Q: What surface of the target does this minibinder cover?

A: The target is an archaeal NUDIX domain-containing protein, and the modelled site spans several strands, neighboring loops and the start of a helix. All structures and binding outcomes here are predicted, not measured.

Q: The target sequence is: MSAGEGSLSIKENKRISFIFVGIAEKEEEFLLVRRAEEVLRSAHNKWELPGGKLKFGETPEETVEREFLEETGYQVEAMKLLPRPFVHTWRYPTVLQHTVLLCYRCKLMKTKPVRQAVDERVNEVRWVSRTELKNIELLPGVRYFICLASNFKDRD

The 66-residue binder starts as: MIYFDDYTEEELEKLKQRILRQHEDSYEYYLRQLKGEDLENARQAYAEDKEAIMEAFNEALERLRQ

Backbone model:
């Protein structure tokens, strides 16, 4: 017997989204951003990898490259997708959102920013060492991807 | 949160196949570096991760159809 005959099935409001991020490494440091978040207080001012949502007509690589430039001022080339996504569930007031994070290994095209960062939500951009990672607040997935990238670097 | 408003079904299907292909390529590279129990655990994790990716795209396609 179906419980859904009156459209009264017991389901959570669910939403799935994709976020594409990138890891750029220089001298054993990783480029991170600290972003303001107005809706999810648990995500506010946490450190994260540069990246975001696709825009119309973009590939995931183009999204990562654009977001790096906008958020940090650095020019990168998105190279290879890391082997495992990261899935995190956010609880908004009316929605349970599964976010699928996909991470690209990025090549830094210049050692310095090619322009000023223009994303108003970004409060800080910093090159962060592995030891410093233990002392800052990271969004879910950041440590996971950095660890994953370190374990599988240098393939032929 | 309206992530896919500007995509047609065809464009979203192409994006789906591109991401699944890249995930599969990375999966093959990753598994070659593992053995024994680690390999078996990674295979299980990759099947689950692939399913999550597919579910995300299927949800997006359903939303476009409404």
């Amino acid at each position: 017997m179906s419980a859904g005959e009156g459209s009264l099935s017991i389901k959570e409001n669910k939403r799935i989204s994709f976020i594409f991020v990138g890891i750029a490494e220089k001298e054993e440091e990783f480029l991170l951003v600290r972003r303001a978040e107005e809706v999810l207080r648990s995500a506010h001012n946490k450190w994260e990898l540069p990246g975001g949502k696709l825009k119309f007509g973009e590939t995931p690589e183009e999204t990562v490259e654009r977001e790096f430039l906008e958020e940090t001022g650095y020019q990168v080339e998105a190279m290879k997708l890391l082997p495992r996504p990261f899935v995190h569930t956010w609880r908004y007031p009316t929605v349970l959102q599964h976010t699928v994070l996909l991470c690209y290994r990025c090549k830094l095209m210049k050692t310095k920013p090619v322009r000023q960062a223009v994303d108003e939500r970004v409060n800080e951009v910093r090159w962060v060492s592995r030891t410093e990672l233990k002392n800052i607040e990271l969004l879910p997935g950041v440590r996971y991807f950095i660890c994953l990238a370190s374990n599988f670097k240098d393939r032929d | 949160m309206i992530y896919f408003d500007d995509y047609t079904e065809e464009e979203l299907e192409k994006l789906k196949q591109r991401i699944l292909r890249q995930h599969e390529d990375s999966y093959e590279y990753y598994l070659r570096q593992l053995k024994g129990e680690d390999l078996e655990n990674a295979r299980q994790a990759y099947a689950e991760d692939k399913e999550a990716i597919m579910e995300a795209f299927n949800e997006a396609l359903e939303r476009l159809r409404q």

How does trial 1, with F4I, Y30F and D49I, compare with that start?

A: It ranks lower. The mutations shrink a loop aromatic, remove a hydroxyl from helix 1 and replace a charge on helix 2 with a hydrophobe. Neither design is placed reliably on the target, so contacts cannot explain the drop.

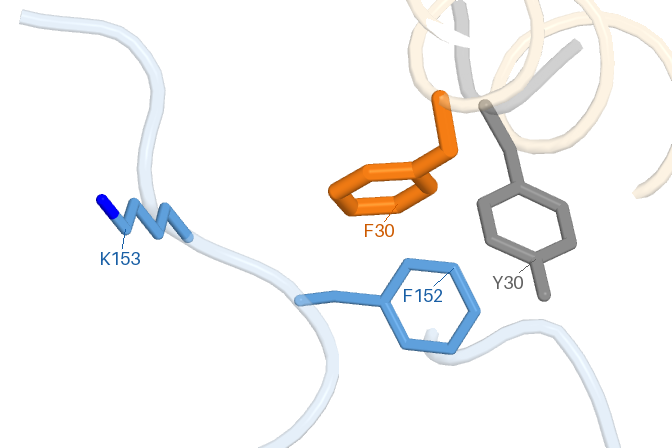
Y30F near target Phe152 and Lys153, with the old binder laid onto the new pose, the old side chain gray, the new one orange and target residues blue. Here and below, any dashes link polar atoms that lie close in one sampled model; the description keeps to bonds found in a majority of the models.

Q: What does I2G do in trial 2?

A: The design is less likely to bind, by the model. Glycine probably loosens the binder's opening loop, but there is still no dependable pose to interpret. The start remains the running best.

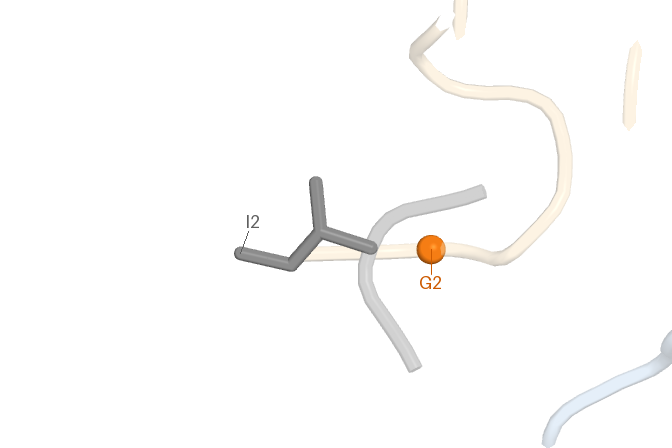
I2G, with no target residue close enough to draw.

Q: And Y3A, A52K and R63E in trial 3?

A: The modelled interaction gets much stronger, making this the running best. The binder now has a defined pose: its loop residue Ala3 grazes target Phe18 and Leu54, while on helix 2 its Lys52 brushes target Val87 and its Glu63 makes no lasting contact. Removing the bulky tyrosine may let the binder settle, but no single mutation can take the credit.

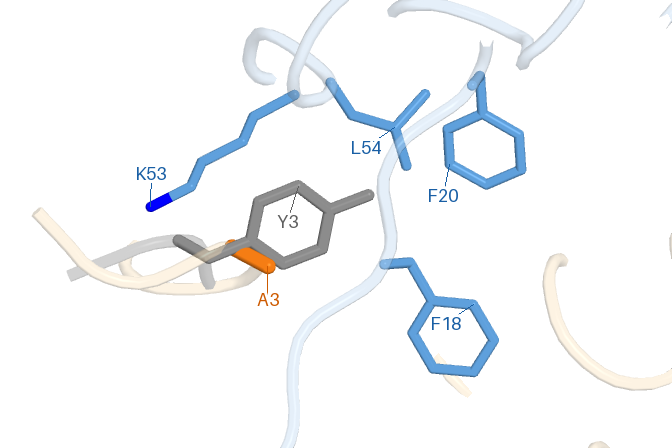
Y3A beside target Phe18, Phe20, Lys53 and Leu54.

Q: Trial 4 adds A56G, E63Y and Q66M. What happens?

A: It ranks far lower. Binder Ala56, on helix 2, rests against target Phe18, whereas glycine only skims that ring and nearby Ile16. Binder positions 63 and 66 hold no steady contact before or after. Poorer packing and a floppier helix are plausible causes, though A56G is not isolated.

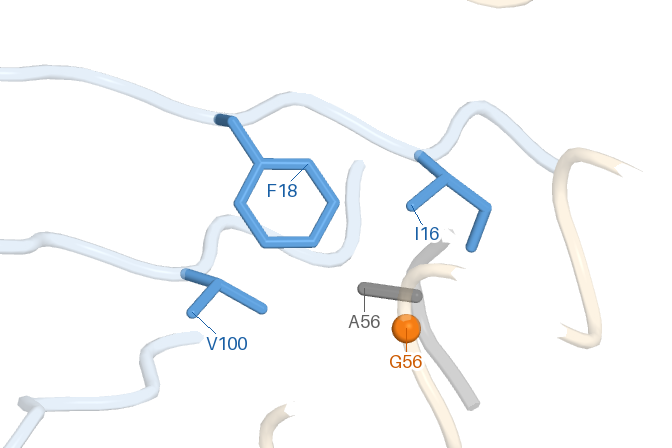
A56G with target Ile16, Phe18 and Val100.

Q: How does E59Q fare in trial 5?

A: The ranking is essentially unchanged, and the running best stays. Glutamate and glutamine at this helix 2 position both lie against target Ile16, suggesting that the charge matters little.

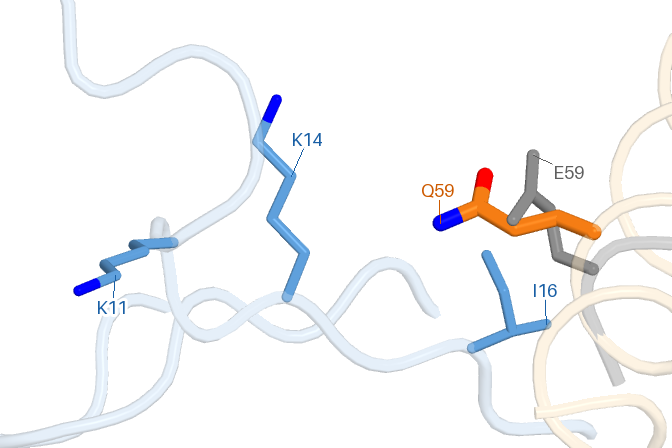
E59Q near target Lys11, Lys14 and Ile16.

Q: What about Y27A in trial 6?

A: The modelled interaction gets weaker. Neither side chain at this helix 1 position engages the target consistently. Binder Met1 gains packing with target Tyr92, and binder Tyr46 with target Pro83 and Arg84, so the contacts leave the loss unexplained.

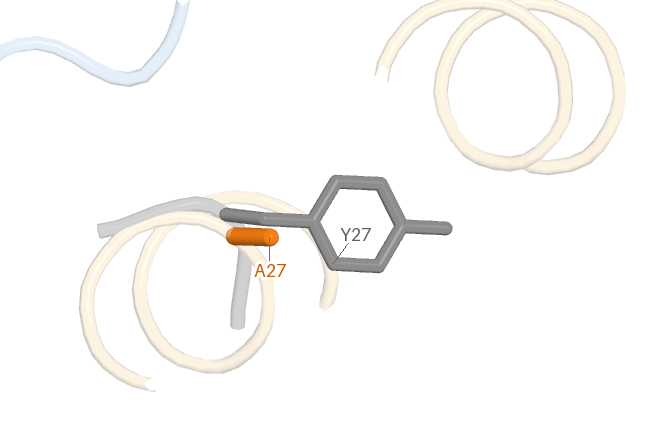
Y27A, with no target residue near enough to show.

Q: And E63M in trial 7?

A: That ranks lower. Methionine lightly touches target Lys14, where glutamate has no regular partner. Binder Asp49 gains packing against target Arg84, but binder Asp6 loses it against target Phe56. That distant loss may outweigh the gains.

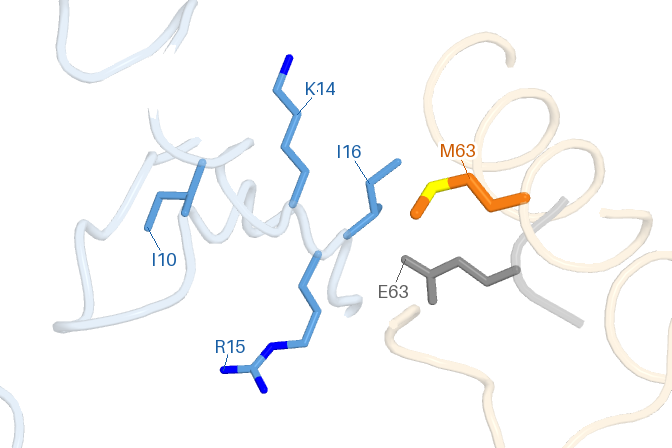
E63M with target Ile10, Lys14, Arg15 and Ile16.

Q: Trial 8 combines A3I, E11K and Y30H. What is the result?

A: Binding becomes far less likely, by the model, and the pose turns uncertain. In the running best, binder Glu11 on helix 1 leans on target Phe56. Binder Tyr30 nestles against target Lys80, Pro83 and Phe152 and hydrogen-bonds to Arg105. Histidine may be too short to do likewise, although the charge reversal or the added bulk at binder position 3 could also be responsible.

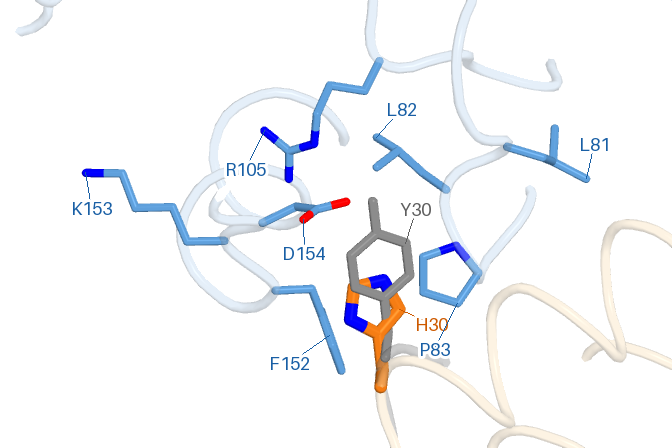
Y30H among target residues including Pro83, Arg105 and Phe152.

Q: Where do R18G, R32Y and A45G leave trial 9?

A: Far lower in the ranking. Binder Arg18, on helix 1, lies against target Thr59 and forms a salt bridge with target Glu61; glycine does neither. Binder position 32 stays disengaged, and position 45 still grazes target Arg84, which gains packing from binder Asp49. The lost bridge is a suspect, as are the new glycines within helices.

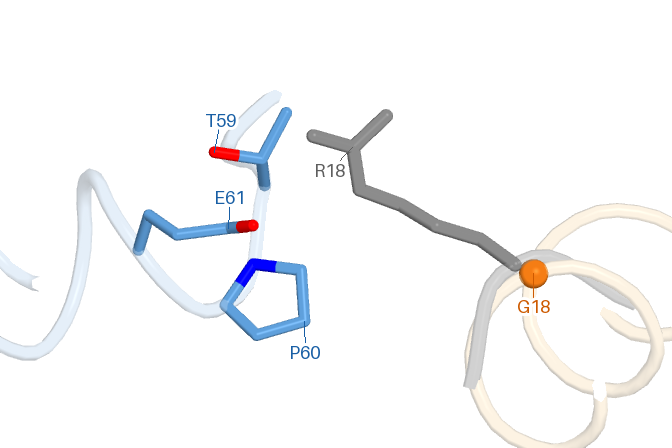
R18G opposite target Thr59, Pro60 and Glu61.

Q: What does A45G do alone, in trial 10?

A: The modelled interaction gets much weaker. Alanine and glycine both just reach target Arg84, and binder Ser26 even gains packing with target Pro83, so contacts do not explain it. Glycine's flexibility may destabilize helix 2.

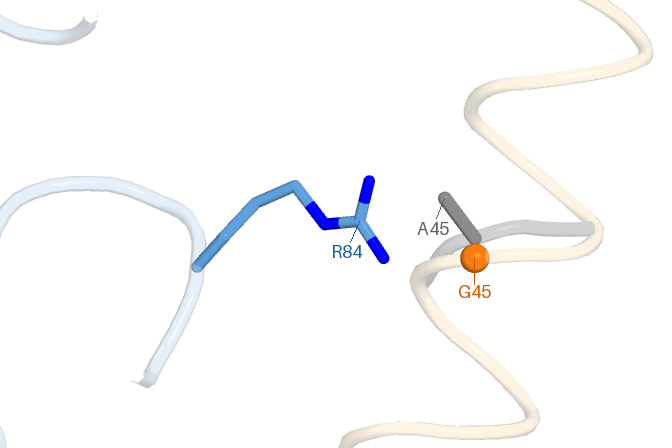
A45G next to target Arg84.

Q: And R18A alone, in trial 11?

A: It too ranks far lower. The contacts with target Thr59 and Glu61 disappear, and binder Glu59 leaves target Ile16, although binder Ser26 picks up target Pro83. Since alanine suits helices, this points to the arginine's reach and charge.

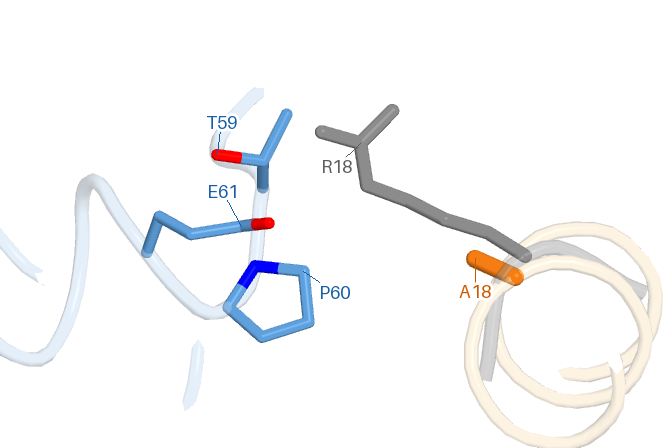
R18A facing target Thr59, Pro60 and Glu61.

Q: Trial 12 brings Y7F, A45Q and K52I. How does it compare?

A: It is more likely to bind, by the model, and becomes the running best. Binder Phe7, in the loop, keeps tyrosine's contact with target Phe56 and adds Leu54. Binder Gln45 packs against and hydrogen-bonds to target Arg84, which alanine only grazes. Binder Ile52 brushes target Pro85 as well as Val87. Elsewhere, binder Met1 and Asp49 gain target Arg15 and Arg84 respectively, while binder Tyr29 loses target Asp154. Better matching of nonpolar and polar surfaces may explain the gain, but the contributions cannot be separated.

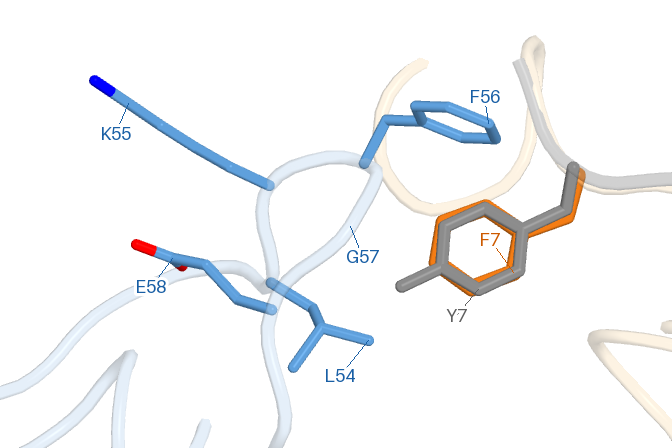
Y7F alongside target Leu54 through Glu58.

Q: With those carried forward, what do F4Y, Y29R and E59D do in trial 13?

A: The ranking falls sharply. Binder Phe4 sits against target Phe18, a contact tyrosine loses. Binder Arg29, on helix 1, keeps target Phe152 and adds a salt bridge to Asp154. Binder Asp59 retains target Ile16, and binder Gln33 gains target Lys153. The lost ring packing may outweigh the new bridge, though the mutations are not tested separately.

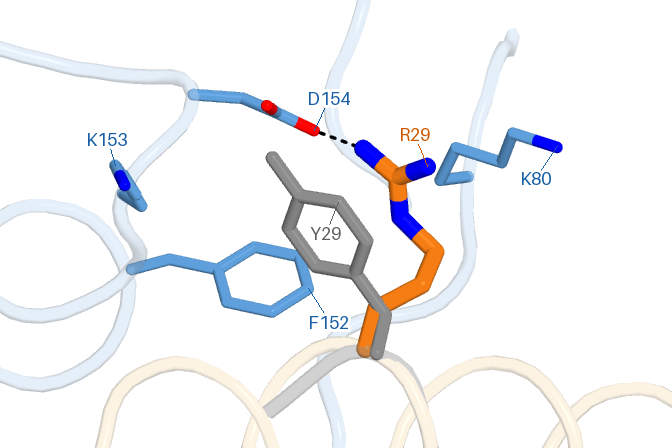
Y29R with target Lys80, Phe152, Lys153 and Asp154.

Q: How about F4W, S26I and E59W in trial 14?

A: The modelled interaction is much weaker. Binder Trp4 keeps target Phe18 and hydrogen-bonds to the target's Ile16 backbone, while binder Trp59 touches target Lys14 as well as Ile16. On helix 1, Ile26 preserves packing with target Pro83 but lacks serine's hydroxyl, and the hydrogen bond to the target's Leu81 backbone disappears. That loss or the added bulk could be the cause.

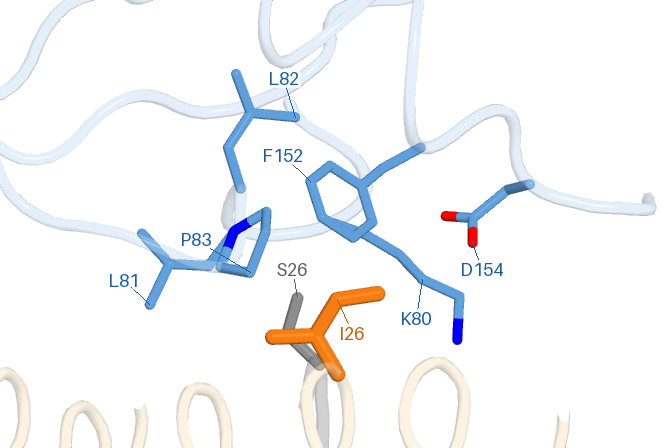
S26I near target residues including Leu81, Pro83 and Phe152.

Q: Trial 15 tries E59Q on the newer running best. What follows?

A: It ranks about level and is not kept. Packing against target Ile16 persists, again suggesting that the charge is dispensable. Binder Tyr27 and Ile52 gain packing with target Arg84 and Val87 respectively, without evident benefit.

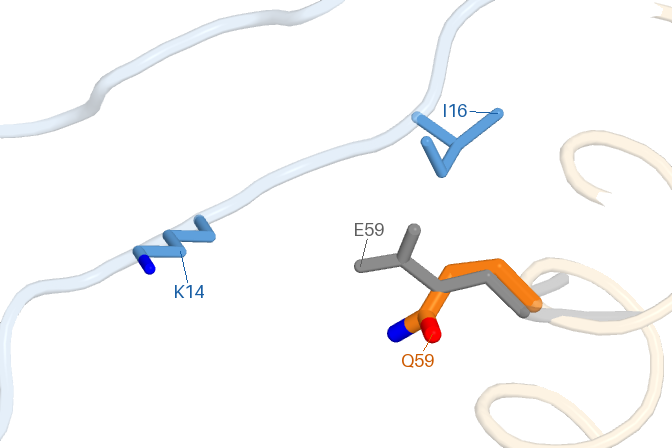
E59Q beside target Lys14 and Ile16.

Q: And Y27A on this background, in trial 16?

A: It ranks higher and becomes the running best. Here binder Tyr27 rests on target Pro83, which alanine only skims. Binder Tyr46 now packs against target Pro83 and Arg84, and binder Tyr29 regains target Asp154. The smaller residue may make room for Tyr46, but the same Tyr46 contacts accompany a drop in trial 6, so the benefit appears to depend on the mutations from trial 12.

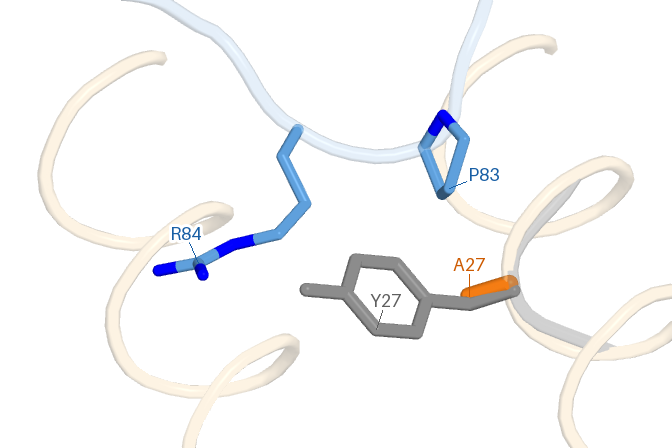
Y27A with target Pro83 and Arg84.

Q: Which design is best overall?

A: The one from trial 16, which ranks far above the start and has a confidently predicted interface. Relative to the start it carries Y3A, Y7F, Y27A, A45Q, A52I and R63E: MIAFDDFTEEELEKLKQRILRQHEDSAEYYLRQLKGEDLENARQQYAEDKEIIMEAFNEALEELRQ

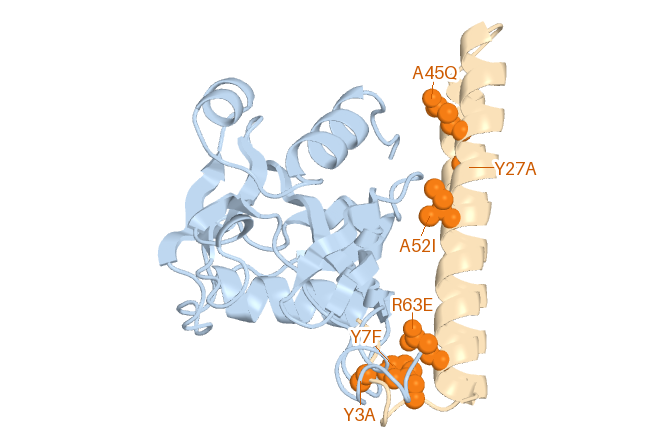
The final complex, with the target pale blue, the binder pale orange and side chains that differ from the start as orange spheres.

Q: What does this target want from a binder?

A: The predictions favor nonpolar side chains over its hydrophobic patches: binder Phe7 on target Leu54 and Phe56, binder Leu15 and Ile19 around target Pro60, binder Ile53 on target Pro85 and Leu102, and binder Ala56 and Phe57 on target Phe18.

They also favor well-placed polar partners. The clearest is a long, positive side chain at binder position 18, facing target Glu61. Binder Gln45 and Asp49 meet target Arg84, the latter through a salt bridge. Hydrogen bonds, none tested alone, link binder Gln22 to target Glu61 and Tyr104, binder His23 and Ser26 to the target backbone, and binder Tyr30 to target Arg105.

Binder position 59 accepts glutamate or glutamine, while alanine at 27 helps only in the later background. The predictions argue against stripping binder Arg18, putting glycine in the helices, or assuming that extra contacts make a better design.